# Design review: a minibinder against the Frigoribacterium AlkA N-terminal domain-containing protein

Target sequence: MRAGGTAPGGSAGEPTRDSRARRLSLAVEGDYDPAHAVGLLAAHSVPGAELTDVAASTHSRVVDLGGAGVDGAARLGRLDVHFGPDVVEVDVVPADGVDLGPADLDRAGALARRWLDLDGDTGAVQAALGADPVLGPLVRARPGIRVTGSPDGFETAVMTVLGQQVSLAAARTFTGRLVAAHGVDVPGTGLRRFPRARRRWPPSTSTSCAPRSA

Starting binder: MRFRLDVRRDDDRFQLTLDVTDDDGNPSRYKVQGTPSEESEEGLLIAAILFRKAARLSPESRRLFFESFRRRR

Nothing here was measured; all structures and outcomes are computed predictions.

## The two helices and their surroundings

Step 1 made the binder substitutions Glu42Lys/Ser68Ala. Predicted affinity rose over the starting design, and both were kept. In helix 1, Glu42 had hydrogen-bonded to target His36 and formed a salt bridge with target Arg142; lysine instead lay against target Arg142 and Ile145. The binder shifted, and its Glu41 took over the salt bridge. Ala68, in helix 2, newly grazed target Glu155. Neither substitution can be credited alone.

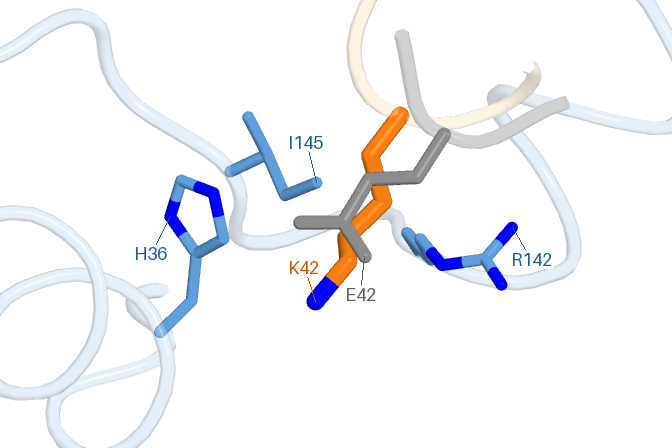
Glu42Lys, with the old side chain gray, the new one orange, and target His36, Arg142 and Ile145 blue. The close-ups each come from a single predicted structure, whose polar contacts are dashed; the text follows the consensus of the predictions, so the two can differ.

Step 2, the Arg8Glu/Ala54Gly variant, was predicted to bind far worse and was dropped. It could not be placed reliably on the target. Arg8 in strand 1 and Ala54 in helix 1 had only brushed target Val134 and Phe154, respectively, so contacts explain little; glycine may have destabilized the helix.

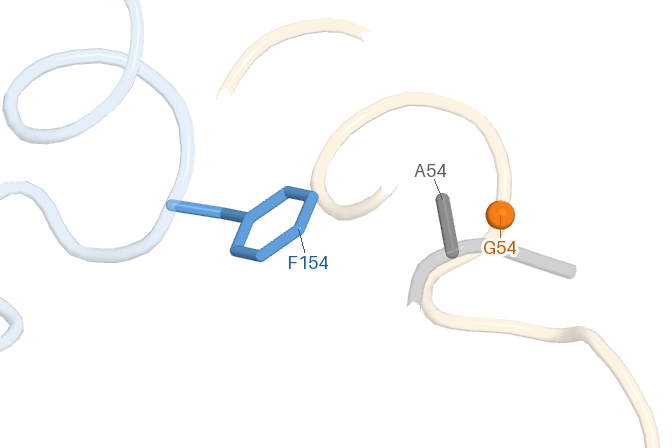
Ala54Gly, overlaid on the earlier pose, beside target Phe154.

In step 3, the binder bearing Leu45Val/Lys53Ile/Phe65Val was predicted to hold far more weakly than the best design so far. Its placement became uncertain. Leu45 had rested on target Val139 and Ile145, Lys53 had paired with target Asp117, and Phe65 had covered target Phe154 and Val158. Smaller hydrophobic side chains, the lost charge, or both could be responsible.

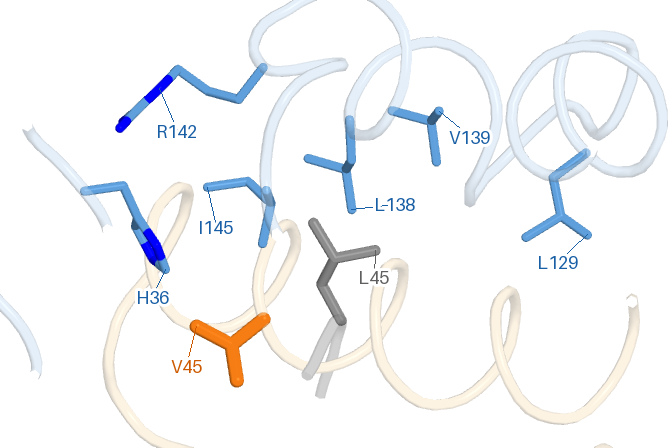
Leu45Val among target Leu138, Val139, Arg142 and Ile145.

Step 4 tried Phe65Lys alone. Predicted affinity fell, and no dependable pose emerged. A charged side chain in helix 2 probably suited the hydrophobic patch at target Phe154 and Val158 less well than the aromatic ring had.

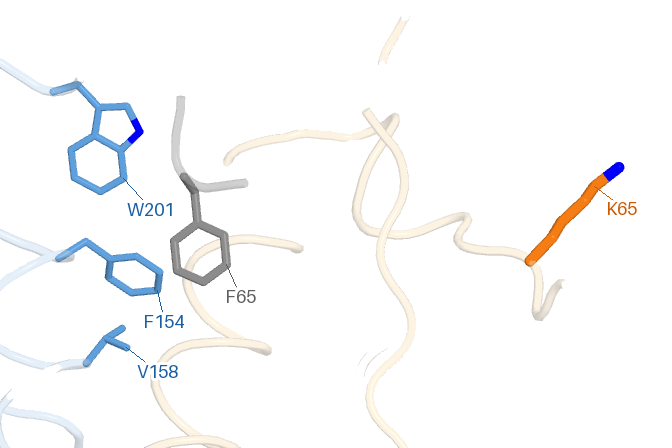
Phe65Lys, overlaid on the earlier pose, with target Phe154, Val158 and Trp201.

## Strand 1 and the start of helix 1

Step 5, the Val7Ala variant, bound better in the prediction and was kept. Alanine retained valine's contacts with target Val134 and Leu135 and added a backbone hydrogen bond to target Asp132. The smaller side chain may have let the strand approach more closely. In the shifted pose, binder Leu44 and Leu45 also reached target Leu135 and Leu138, respectively.

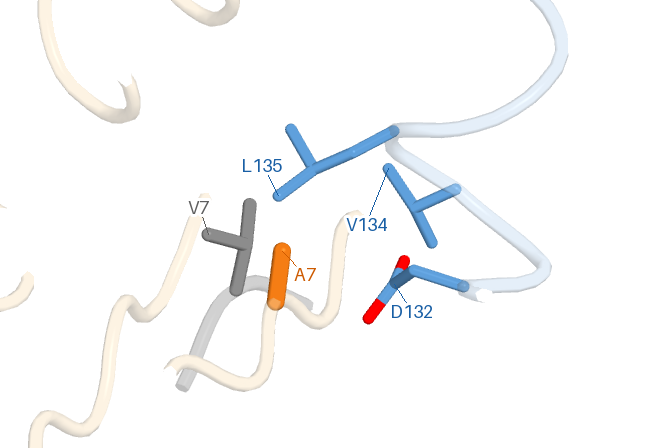
Val7Ala beside target Asp132, Val134 and Leu135.

In step 6, the binder bearing Lys42Ala was expected to stick less well than the best design so far. Lysine had lain along target His36, Arg142 and Ile145, whereas alanine only skimmed the first two. The binder moved, and its Leu45 left target Leu138. In this background, lysine's long chain apparently supplied useful packing.

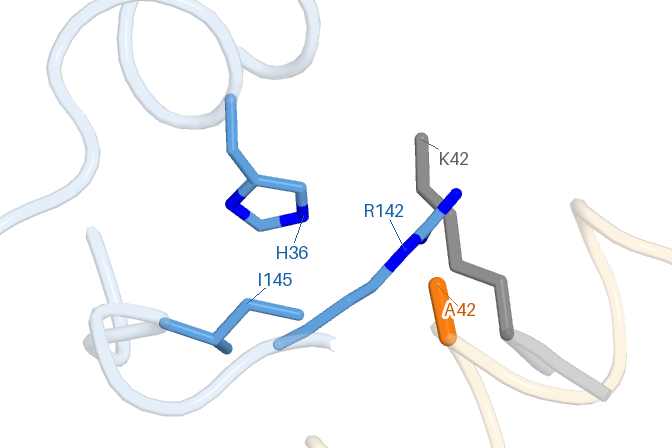
Lys42Ala with target His36, Arg142 and Ile145.

Step 7 introduced Leu5Val/Asp6Ser. Predicted affinity rose sharply, and both were carried forward. Val5 settled against target Leu129, which leucine had only grazed. Serine removed a negative charge close to target Asp132, plausibly relieving repulsion, and binder Lys42 gained a hydrogen bond to target His36. The contributions of packing and charge were not separated.

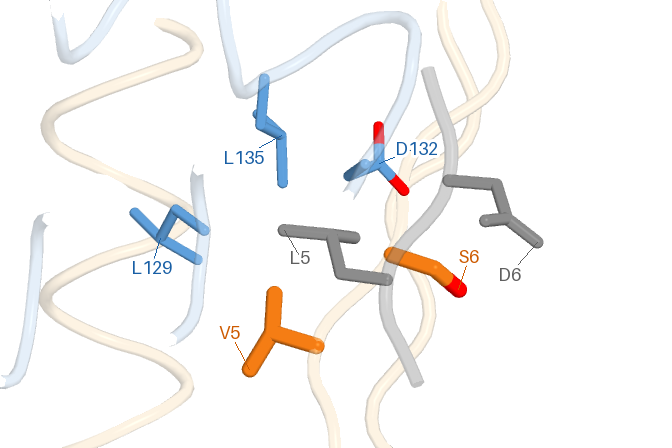
Leu5Val/Asp6Ser near target Leu129, Asp132 and Leu135.

## The end of helix 2 and the strand edge

Step 8, the Phe69Leu/Arg72Ala variant, was computed to bind far worse and was discarded. Both original side chains had pressed against target Leu162, and their smaller replacements scarcely reached it, suggesting that covering this leucine mattered. Binder Lys42 also lost its hydrogen bond to target His36.

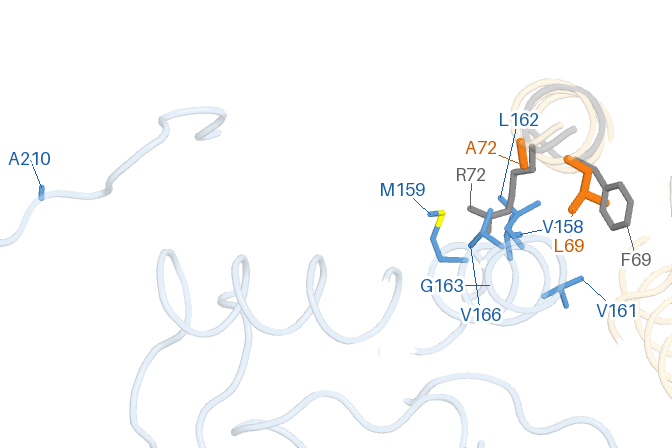
Phe69Leu/Arg72Ala with target Val158, Met159, Leu162 and Val166.

In step 9, the binder bearing Ser6Asn/Arg72Lys had weaker predicted binding than the best design so far. Position 6 remained in marginal contact with target Asp132. Lys72 kept arginine's charge but lay against target Gln164 instead of Leu162, and the pose moved. This again suggested a role for target Leu162, though position 72 was not isolated.

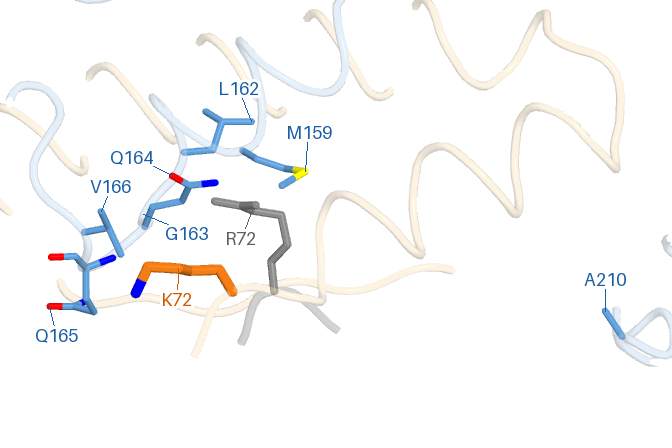
Arg72Lys near target Leu162, Gly163 and Gln164.

Step 10 made Arg8Pro. Predicted affinity fell steeply. Arginine's faint contact with target Val134 disappeared, as did the hydrogen bonds from binder Ala7 to target Asp132 and from binder Lys42 to target His36. Proline restricts the backbone and lacks an amide hydrogen, so it probably distorted strand 1.

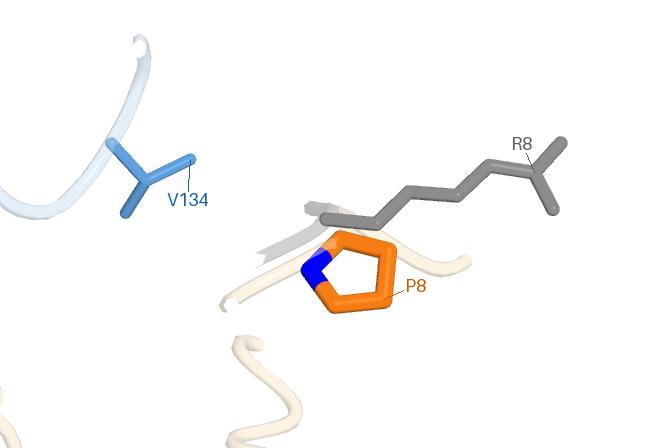
Arg8Pro beside target Val134.

## Along helix 1 and into the adjoining loop

Step 11, the Leu45Phe variant, was predicted to bind far worse and was dropped. Leucine had fitted against target Leu138 and Val139; with phenylalanine, the binder had no reliable placement. The site probably lacked room for a rigid ring, even a hydrophobic one.

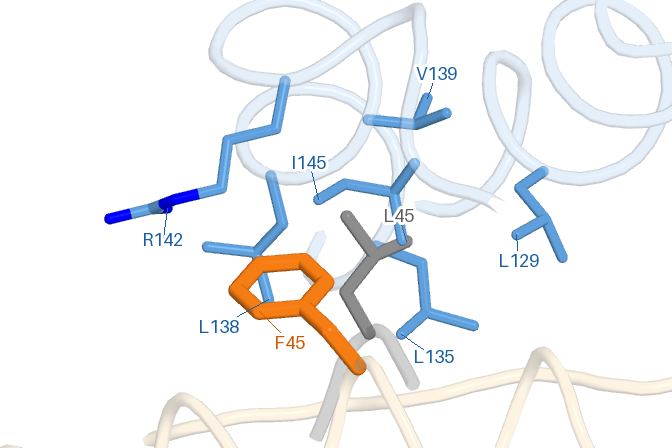
Leu45Phe, overlaid on the earlier pose, among target Leu138, Val139 and Ile145.

In step 12, the binder bearing Ile46Lys/Leu50Met was modelled as holding less well than the best design so far. Lys46 met target Val147 more fully than isoleucine had, while Met50 kept leucine's contact with target Val147 but lost target Val161. Binder Lys42 also left target His36, perhaps repelled by the new lysine one helical turn away.

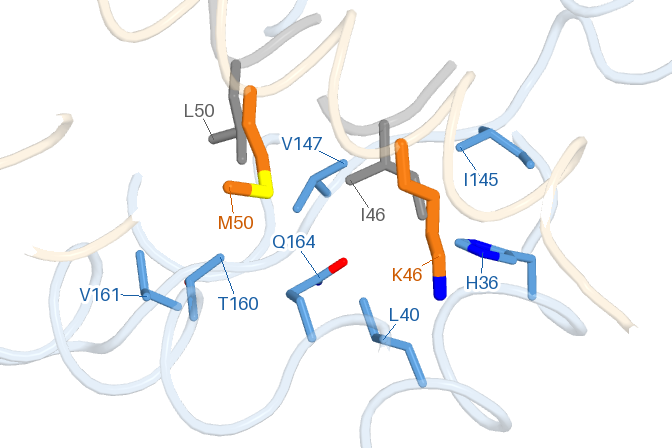
Ile46Lys/Leu50Met with target His36, Val147 and Val161.

Step 13 combined Glu41Asp/Ala47Val/Arg52Val. Predicted affinity increased, and all three were kept. Position 41 still rested on target Leu138, and position 47 still had no lasting contact. Val52 covered target Ala128 as well as Leu129, arginine's partner, and the shifted pose brought binder Phe3 onto target Ala128. A compact hydrophobic residue may suit that nonpolar patch, although Arg52Val was never tried alone.

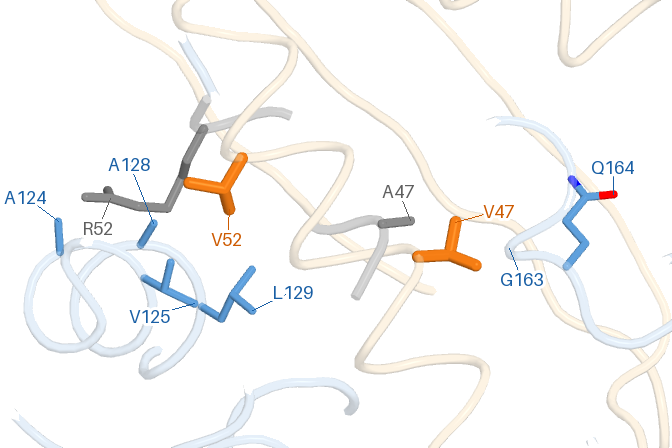
Ala47Val/Arg52Val with target Ala128, Leu129 and Gln164.

Step 14, the Arg8Val/Ile46Met/Ala48Gly variant, showed no clear gain or loss in predicted binding and was not adopted. Position 8 still brushed target Val134. Met46 replaced glancing contacts with packing against target Leu40 and Val147, while Gly48 gave up most of alanine's contact with target Leu129 and Leu135. These effects may have cancelled.

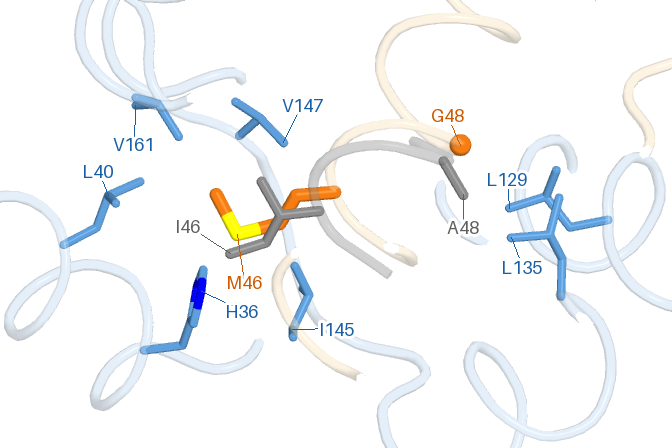
Ile46Met/Ala48Gly among target Leu40, Leu129, Leu135 and Val147.

In step 15, the binder bearing Val32Thr/Leu45Trp/Lys53Phe was predicted to stick far worse than the best design so far. Its pose was unresolved. Val32, in strand 3, had made no consistent contact. Tryptophan probably crowded leucine's place against target Leu138, Val139 and Arg142, and phenylalanine could not replace lysine's salt bridge to target Asp117.

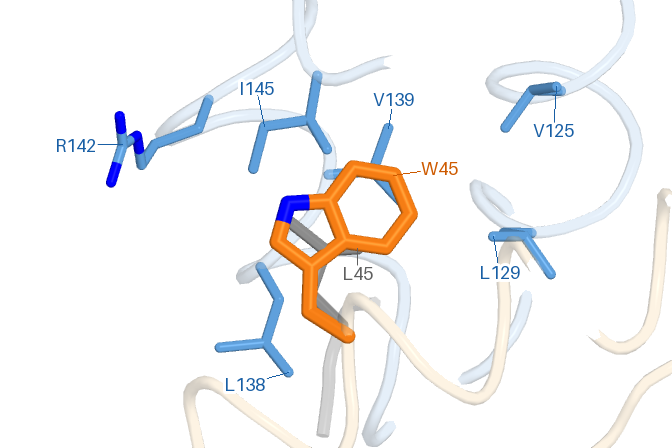
Leu45Trp among target Leu138, Val139, Arg142 and Ile145.

Step 16 paired Arg8Val/Lys42Ala. Predicted affinity was essentially unchanged, and neither was kept. Val8 lost the slight contact with target Val134, and Ala42 only skimmed target His36 and Arg142, where lysine had packed. Binder Leu45, however, gained target Ile145 as the pose shifted. Compared with step 6, this suggests that the value of Lys42 depended on the surrounding sequence.

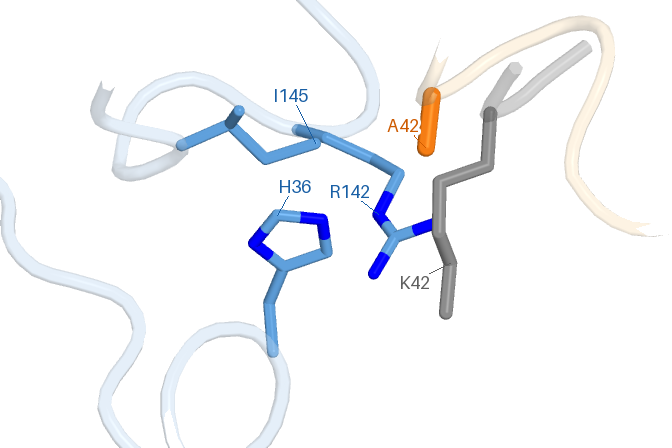
Lys42Ala beside target His36, Arg142 and Ile145.

Step 17, the Arg56Tyr/Leu57Met variant, bound about equally well in the prediction and was set aside. Tyrosine lost arginine's faint touch on target Ala124, and loop position 57 had no stable contact before or after. Both apparently lay outside the main interface in this design.

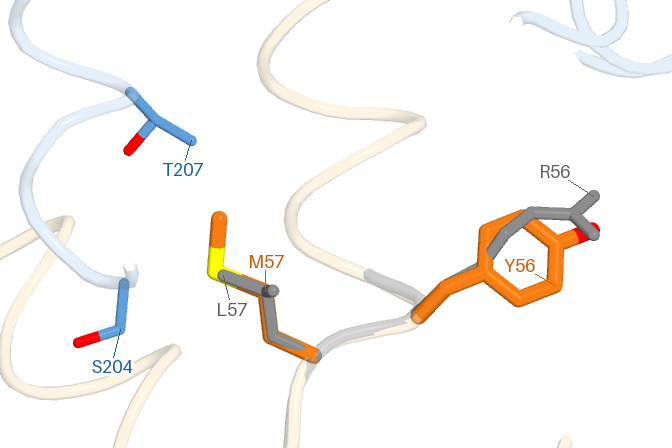
Arg56Tyr/Leu57Met, with the old binder overlaid on the new pose, near target Ser204 and Thr207.

In step 18, the binder bearing Leu44Gln/Ile49Phe/Leu57Ile was expected to hold far more weakly than the best design so far. Polar Gln44 abandoned target Leu135 and Leu138, and position 57 remained out of contact. Phe49 kept isoleucine's partners, target Val125, Ile145 and Val147, and added target Leu129 and Val139. The pose shifted; lost packing at 44 or crowding at 49 may have outweighed the added contacts.

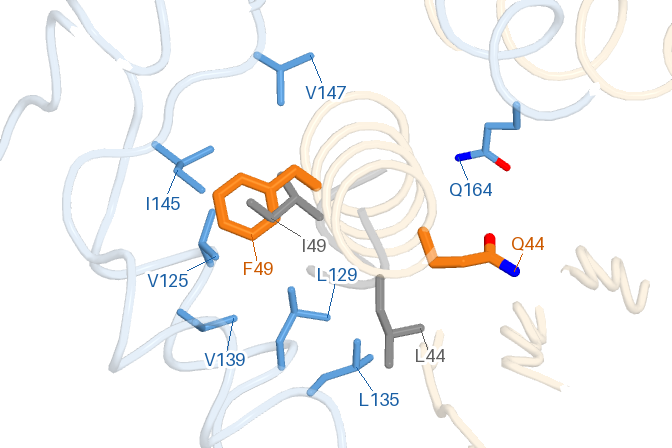
Leu44Gln/Ile49Phe with target Val125, Leu129, Leu135, Val139 and Val147.

## The whole interface

The best design overall came from step 13 and was predicted to bind far better than the start, with a confidently modelled interface. It carried Leu5Val/Asp6Ser/Val7Ala/Glu41Asp/Glu42Lys/Ala47Val/Arg52Val/Ser68Ala.

Final binder: MRFRVSARRDDDRFQLTLDVTDDDGNPSRYKVQGTPSEESDKGLLIVAILFVKAARLSPESRRLFFEAFRRRR

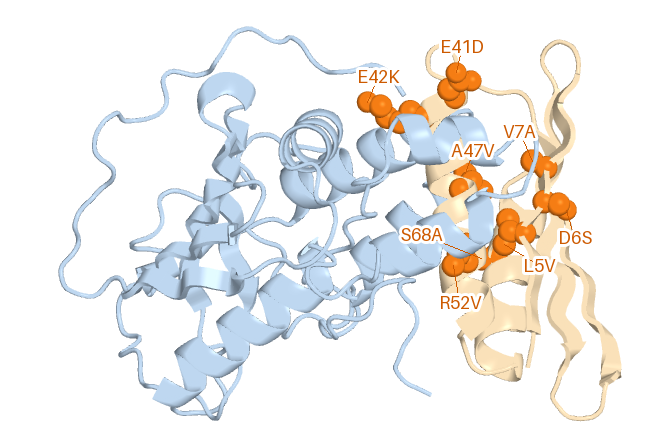
The final complex, with the target pale blue, the binder pale orange and the substituted side chains as orange spheres.

The predictions favor an aliphatic face on helix 1: Leu44, Leu45, Ala48, Ile49, Leu50 and Val52 against target Val125, Ala128, Leu129, Leu135, Leu138, Val139, Ile145 and Val147. Beside it, they favor retaining Lys53 opposite target Asp117, though that residue was never changed alone; a long side chain at 42 helped only in some settings. On strand 1, they favor small hydrophobic residues at 5 and 7, an uncharged residue at 6, and a backbone free to hydrogen-bond with target Asp132.

They also favor keeping the bulky Phe65, Phe69 and Arg72 of helix 2, although these were not among the final design's main contacts. They disfavor proline at 8, an aromatic ring at 45 and lysine at 65, and combined substitutions cast doubt on a polar residue at 44 and glycine at 54.